Researcher: The target is an Amycolatopsis protein of peptidase inhibitor family I36, or possibly one domain of it: MLNKLRYGAALAAMGLATTIGTPATAQAASTLVAERHCAAAAWCDVGFYSYGGPLVIESDVSGGANVAIKSYISSSDCFRYGMVNDAPLNWACQSPGYGDRYALVGLADENGAWQSMYIKVYRV

The starting design is a 68-residue minibinder: QSVKEMSKDEKMYQLRQVSRKEKSKPNPSEEKLKLVARLVLILLFTDGPISEKDNNQVVALIEDFLNQ

Predicted starting complex, target first:
């Protein structure tokens, strides 16, 4: 039930230690620094602290009408457009600036079906 | 200092706080939450100045929030 997939991937949160004998998980090049999932939403956002280095952002919207979406990092020139039916947007922000920030994804149509969304921020 | 002088990012930040506060109430106003969501999305998708009507609504919501 829990892991029909192989056990040693991705999961190491809370109680499971990463072992030296698990090379695939030891090769992660980026660090997840913020994540949020929103149900039945028009927009979803998560706050984080930026140290000024490059970020990779994963933003996704699913479950409703195929309208435009936009994702961005506050106080920066970093944004990415997409559509609900696209695969998750994986995009980079090279110069997010130093300090408190938030990442956000939102729909173009607030009157449409409100949808499932998530956003993840990785430090590279 | 004044709400009218806030940048787009500052208005977005404040509207997000308005939404969070409203959602935490025992009886949240769906009408207010829909209005806030509409304005957040307008700010997000409009590259230049938003309409005077929409901006007045943004300013009013934020002023009410900050002056409570």
């Amino acid at each position: 039930m829990l892991n029909k997939l192989r056990y040693g991937a991705a999961l190491a949160a809370m109680g499971l230690a990463t072992t030296i004998g698990t090379p695939a998980t030891a090769q992660a090049a980026s660090t997840l620094v913020a994540e949020r999932h929103c149900a039945a939403a028009a927009w979803c956002d998560v706050g984080f602290y930026s140290y000024g280095g490059p970020l990779v952002i994963e933003s996704d919207v699913s479950g409703g009408a195929n309208v435009a979406i936009k994702s961005y990092i506050s106080s920066s020139d970093c944004f990415r457009y997409g559509m609900v039916n696209d695969a998750p947007l994986n995009w980079a922000c090279q110069s997010p600036g130093y300090g408190d920030r938030y990442a956000l994804v939102g729909l173009a149509d607030e009157n449409g079906a409100w949808q499932s969304m998530y956003i993840k921020v990785y430090r590279v | 200092q004044s709400v009218k002088e806030m940048s787009k990012d500052e208005k977005m930040y404040q509207l997000r706080q308005v939404s969070r506060k409203e959602k935490s109430k025992p009886n949240p106003s769906e009408e207010k939450l829909k209005l806030v969501a509409r304005l957040v999305l307008i700010l997000l998708f409009t590259d230049g100045p938003i309409s005077e009507k929409d901006n007045n609504q943004v300013v009013a919501l934020i002023e009410d929030f900050l002056n409570q």

What does the site look like?

Modeller: It is mostly a strand surface, with aromatic W43, Y72, Y81 and Y102 among charged R36, D45 and K70. Target loops add S74, S75 and W114. The binder meets it mainly through helices 1 and 2. Every structure and every verdict on binding here comes from computation, not from experiment.

Researcher: With the start as the current lead, what does R16Y+V40G do?

Modeller: It is predicted to impair binding. Binder R16, on helix 1, lies against target W43, D45 and Y102 and forms a salt bridge with D45, while binder V40, on helix 2, touches W43. The mutant cannot be placed reliably. Tyrosine gives up the charge, and glycine removes a side chain and may loosen the helix, so either could be responsible.

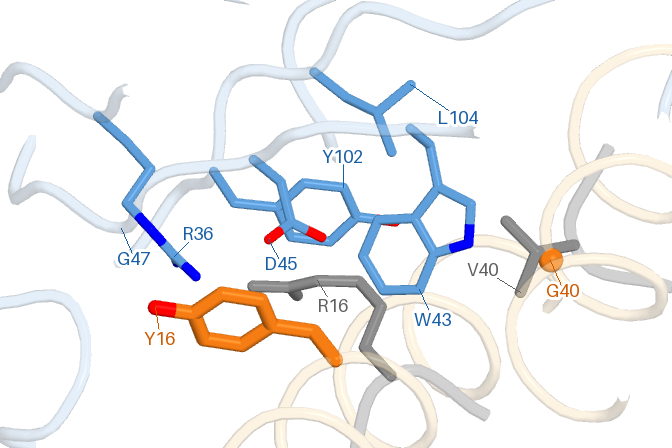
R16Y+V40G near target W43, D45 and Y102, with old side chains gray, new ones orange and target residues blue. Throughout, dashed lines are the polar contacts of just the one model drawn; a bond that most other predictions lack is treated as absent in the text.

Researcher: What about D9P+R16Y+F45A+D47A?

Modeller: That is expected to hurt badly. Binder D9, on helix 1, hydrogen-bonds to target S75. Binder F45, on helix 2, covers target A68 to K70, Y81 and G106 to A108, and the binder's loop residue D47 pairs with K70. No dependable arrangement emerges, plausibly because two salt bridges and a broad ring contact are removed while proline strains a helix.

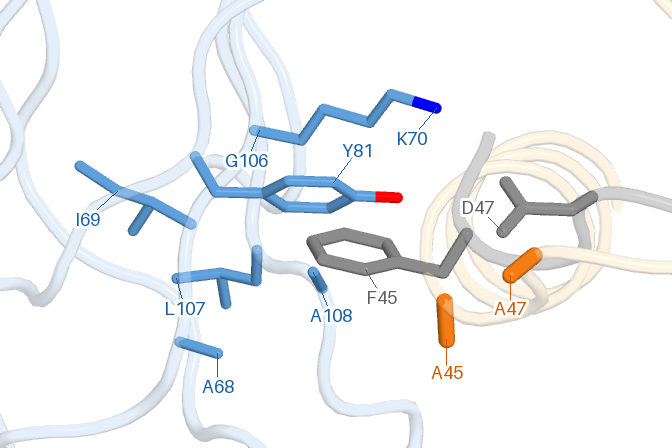
F45A+D47A beside target K70, Y81 and G106 to A108.

Researcher: And F45V alone?

Modeller: It is predicted to diminish binding. The mutant's contacts are uncertain, but valine probably cannot span the patch that phenylalanine covers between target Y81 and A108, and nothing else is changed to compensate.

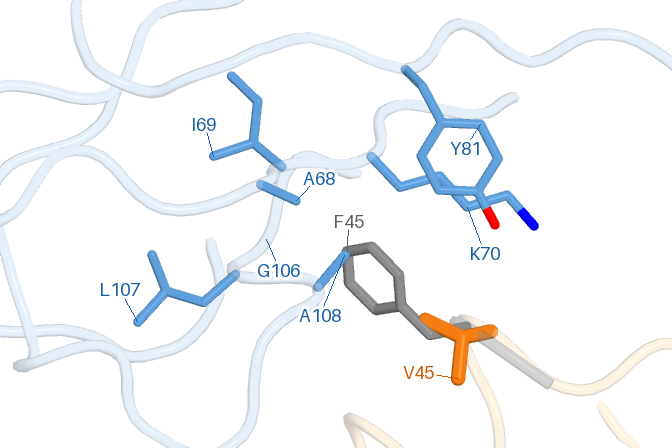
F45V among target I69, K70, Y81 and A108.

Researcher: How does D9H fare?

Modeller: The change is predicted to be severely damaging. Binder D9 rests on target S74 and hydrogen-bonds to S75, including its backbone. With histidine, the binder has no clear placement. A compact carboxylate likely suits this loop's hydrogen-bond donors better than a bulkier ring.

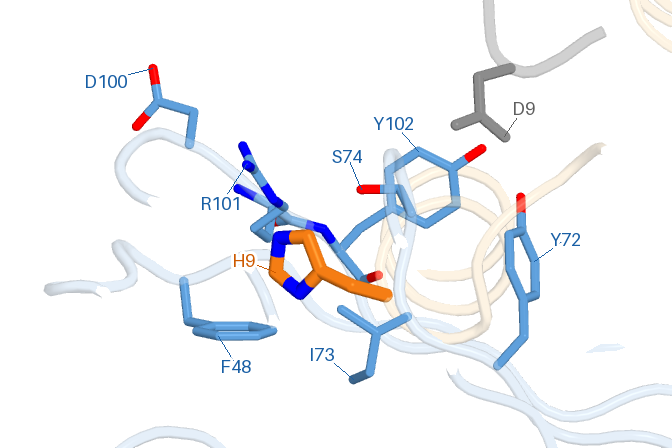
D9H laid onto the earlier design's pose, near target Y72, S74 and Y102.

Researcher: What happens with L41H+F45L?

Modeller: The pair is predicted to destabilize the complex. Binder L41, a helical turn from F45, sits against target A42, G106 and L107. The new geometry is unresolved. Histidine brings polarity to a largely nonpolar contact and leucine offers less surface than phenylalanine, and both may contribute.

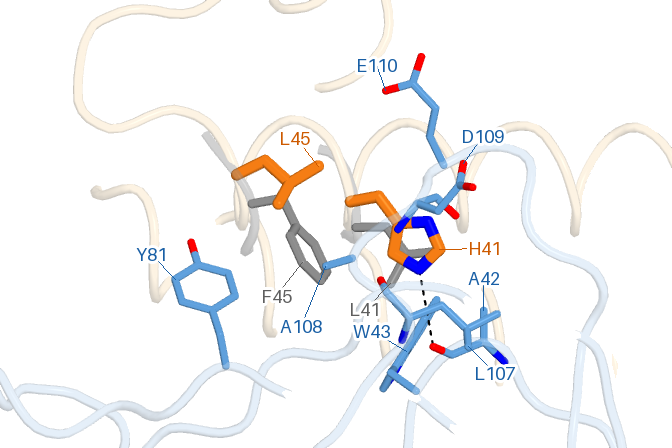
L41H+F45L with target A42, Y81, L107 and A108.

Researcher: And R16A+A37W+F45N+D47K?

Modeller: This mutant is predicted to impair binding greatly, and it yields no trustworthy model. Alanine cannot form the bridge to target D45, asparagine replaces a broad hydrophobic ring, and lysine would face the like charge of target K70. Binder A37, on helix 2, touches target W114, where tryptophan might crowd. These effects cannot be separated.

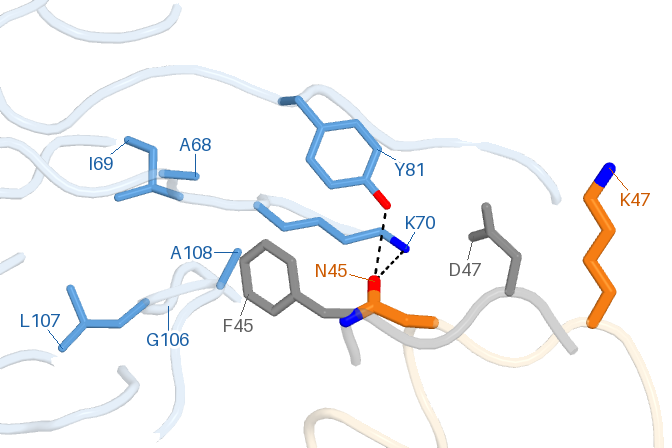
F45N+D47K near target K70, Y81 and L107.

Researcher: What does R38Y+L44V do?

Modeller: It is predicted to improve binding and becomes the current lead. Both changes are on helix 2. Binder R38 only grazes target E110, whereas Y38 rests against it. Binder V44 keeps leucine's backbone hydrogen bond to target K70 and its contacts with K70, Y72 and L104, but no longer reaches G106.

Elsewhere, binder D9 gains a hydrogen bond to target Y102, binder V36 meets target W43, and binder K8 nears the like charge of target K70. Binder M12, R16 and L41 lose touch with target Y72, Y102 and A42, respectively. The benefit may come from this wider resettling.

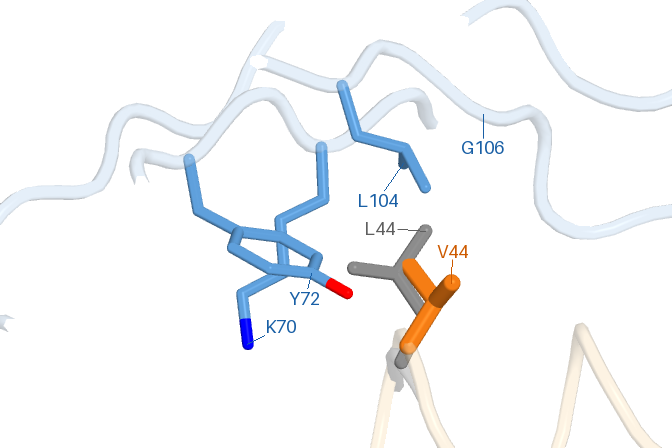
L44V against target K70, Y72, L104 and G106.

Researcher: From that lead, what about F45L+D47L?

Modeller: It is predicted to diminish binding sharply. Here binder D47 both pairs with target K70 and touches and hydrogen-bonds to target Y81. Leucine can supply neither polar interaction, and the other change shrinks binder F45, which touches the same two residues. That is a likely cause, though the mutant's position is undetermined.

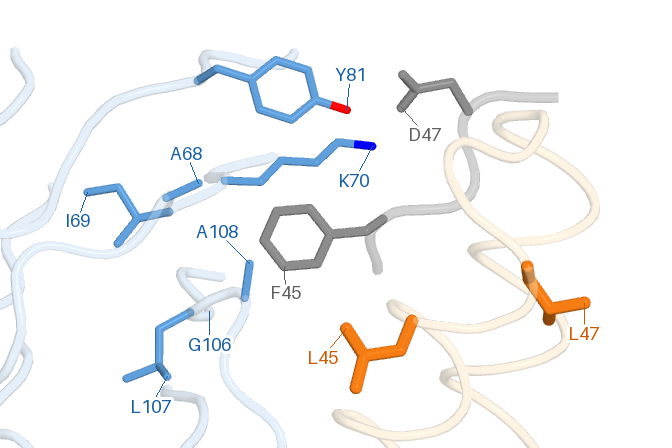
F45L+D47L laid onto the earlier design's pose, beside target K70, Y81 and A108.

Researcher: What if V44L restores the original leucine?

Modeller: That is expected to hurt a great deal, leaving no convincing fit in place of valine's contacts with target K70, Y72 and L104. This mutant is simply the start plus R38Y, so tyrosine alone does not account for the earlier gain. Valine matters in this setting, although the contacts do not say why.

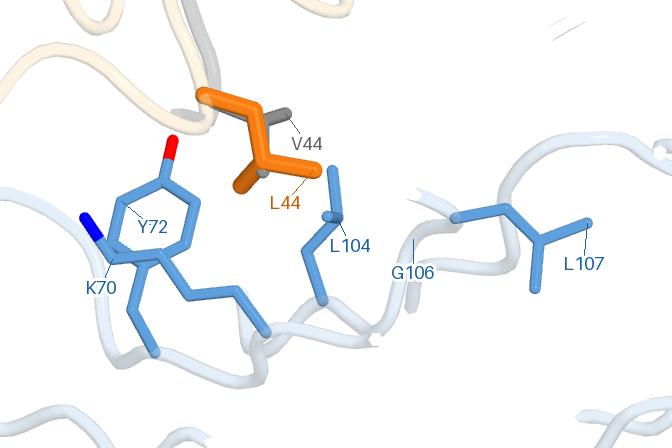
V44L with target K70, Y72, L104 and G106.

Researcher: And V44M?

Modeller: It is predicted to destabilize the complex strongly. No reliable contacts are available for methionine. Its longer chain may not settle between target K70, Y72 and L104 as valine does while the surrounding binder residues stay as they are.

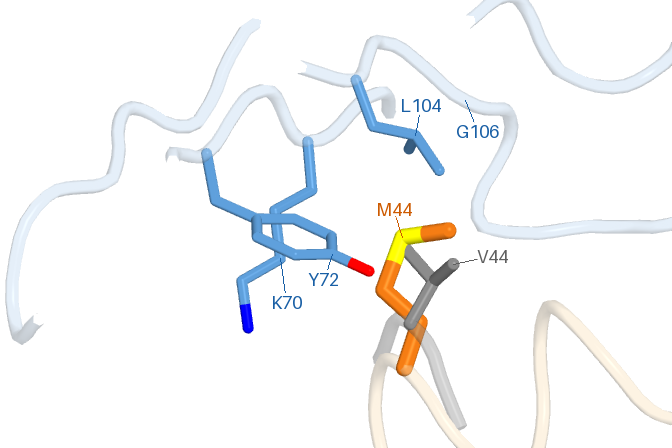
V44M near target K70, Y72, L104 and G106.

Researcher: How about R16M?

Modeller: This change is predicted to boost binding and joins the current lead. Binder R16 touches and pairs with target D45, but also lies near positive target R36. Methionine gives up the salt bridge, escapes the repulsion and nestles against target W43, D45 and Y102. Nonpolar packing here appears to be worth more than the charge pair.

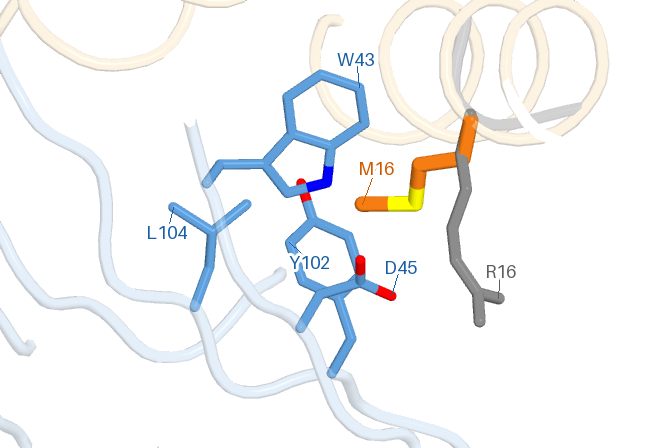
R16M with the old binder laid onto the new pose, near target W43, D45 and Y102.

Researcher: What does Y13H+M16F+V44M+F45I do?

Modeller: The combination is predicted to be advantageous, and all four changes enter the current lead. The binder shifts on the target. Its F16 keeps methionine's partners and adds target L104. Binder M44 retains target Y72 and K70, backbone hydrogen bond included, and trades L104 for G106 and A108. Binder I45 touches only A108 of the former broad patch, and position 13 has no lasting contact before or after.

V44M alone is predicted to be very damaging, so context matters. Perhaps the smaller residue at 45 makes room for methionine while F16 takes over target L104, but no single change can be credited.

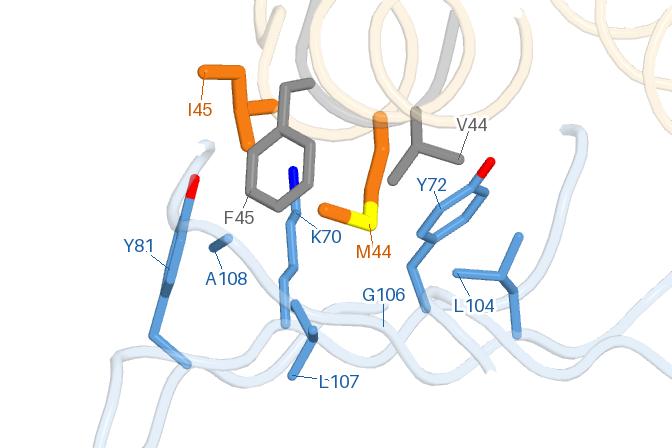
V44M+F45I among target K70, Y72, G106 and A108.

Researcher: And D9T+V40F+M44Y+F65A?

Modeller: It is predicted to impair binding severely, with no well-defined complex. Threonine removes the carboxylate that bonds to target S75 and Y102. Rings at binder positions 40 and 44 might crowd target W43 and Y72. Binder F65, on helix 3, has no regular target contact, so alanine there might act through the fold.

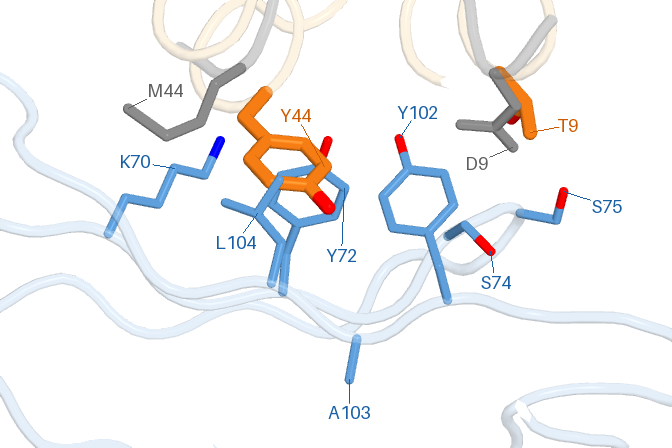
M44Y+D9T laid onto the earlier design's pose, near target K70, Y72, S75 and Y102.

Researcher: What about F16R+M44L+I45F+F65Y?

Modeller: That is expected to hurt substantially. The binder shifts, and its R16 regains the bridge to target D45 but lacks phenylalanine's contact with L104. Binder L44 swaps target A108 for L104, binder F45 recovers its broad patch, and binder L41 gains target G106. Binder Y65 stays out of the interface.

Meanwhile, binder D9 loses target S74 and its bond to Y102, and binder V36 leaves target W43. Those losses may outweigh the recovered contacts, appealing as they look.

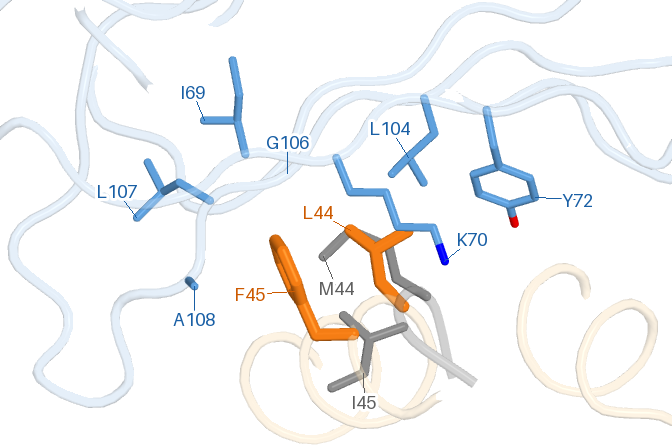
M44L+I45F beside target K70, Y72, L104 and A108.

Researcher: How does S19I+R20Y+K21M+K32Y fare?

Modeller: It is predicted to be highly damaging. On helix 1, binder S19 touches target W43, and binder R20 bridges to target D45 despite nearby target R36. Neither lysine engages the target consistently. The mutant's placement is unclear, but crowding W43 or losing the salt bridge could explain the result.

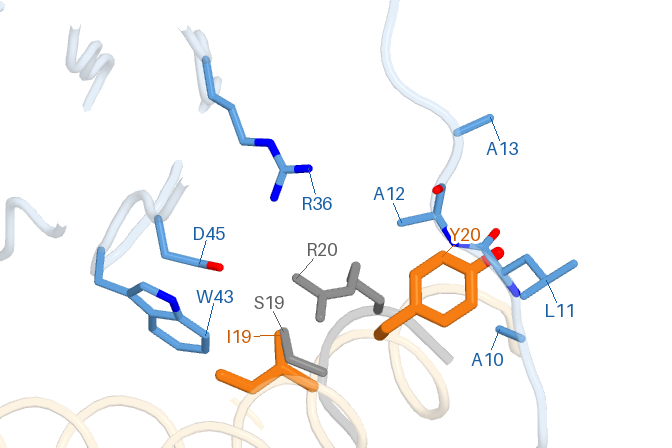
R20Y+S19I laid onto the earlier design's pose, with target R36, W43 and D45.

Researcher: And R20V+K21E?

Modeller: Binding is predicted to diminish steeply, again without a credible arrangement. Valine cannot replace the current lead's only salt bridge to target D45. Both mutants lacking binder R20 point to its importance, though neither isolates it, and the charge reversal at binder position 21 could also matter.

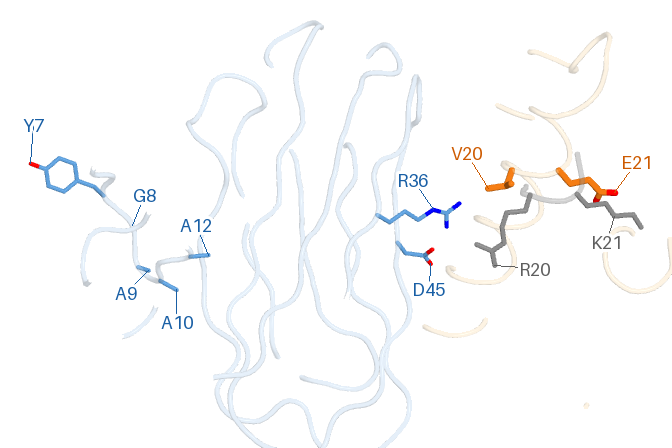
R20V+K21E near target R36 and D45.

Researcher: What does S24E do?

Modeller: It is predicted to be tolerated, with binding essentially unchanged. Neither serine nor glutamate at this helix 1 position holds a target contact, which fits that outcome. The current lead keeps serine.

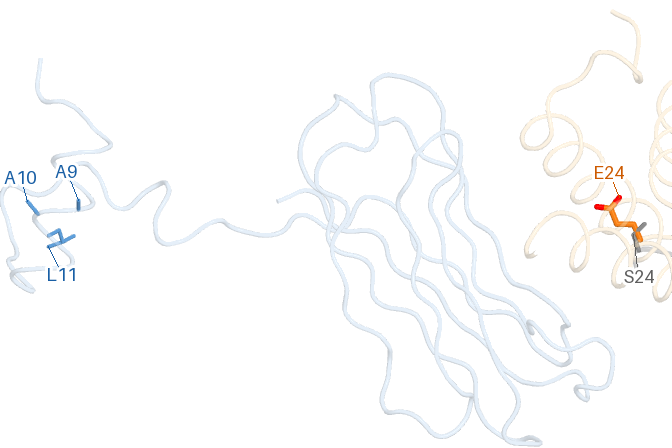
S24E with target A9, A10 and L11.

Researcher: Which design is best overall?

Modeller: The one carrying Y13H+R16F+R38Y+L44M+F45I relative to the start. It is predicted to improve binding greatly, with a confidently modelled interface: QSVKEMSKDEKMHQLFQVSRKEKSKPNPSEEKLKLVAYLVLILMITDGPISEKDNNQVVALIEDFLNQ

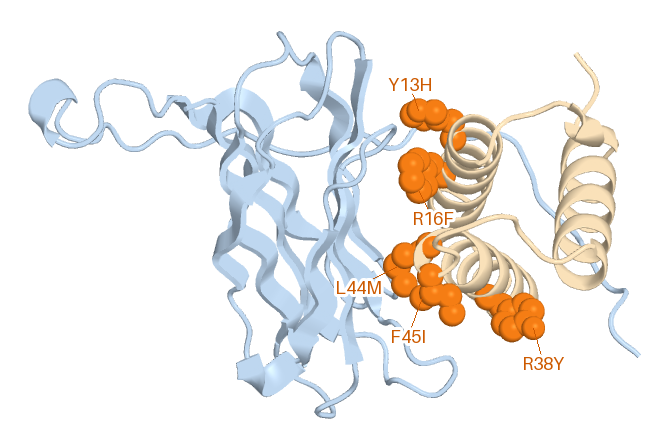
The whole final complex, with the target pale blue, the binder pale orange and side chains that differ from the start as orange spheres.

Researcher: So what does this target want from a binder?

Modeller: On helix 1, the predictions favor aspartate at 9 for hydrogen bonds to target S75 and Y102, and methionine or phenylalanine at 16 against target W43 and Y102. Arginine at 20 is probably worth keeping for target D45. Binder M12 also touches target Y102, while compact binder S19, V36 and V40 surround target W43.

On helix 2, they favor a nonpolar face, with binder A37 on target W114 and binder L41 on target A108 and E110. Positions 44 and 45 seem best chosen together with their surroundings: valine with phenylalanine, or methionine with isoleucine alongside binder F16. Both keep the backbone hydrogen bond to target K70.

The predictions argue against histidine at 9 and against the lone substitutions tried at 44 and 45. Less certainly, because those changes come in groups, they also disfavor losing binder R20 or D47, putting glycine or a ring at 40, and making 41 or 45 polar.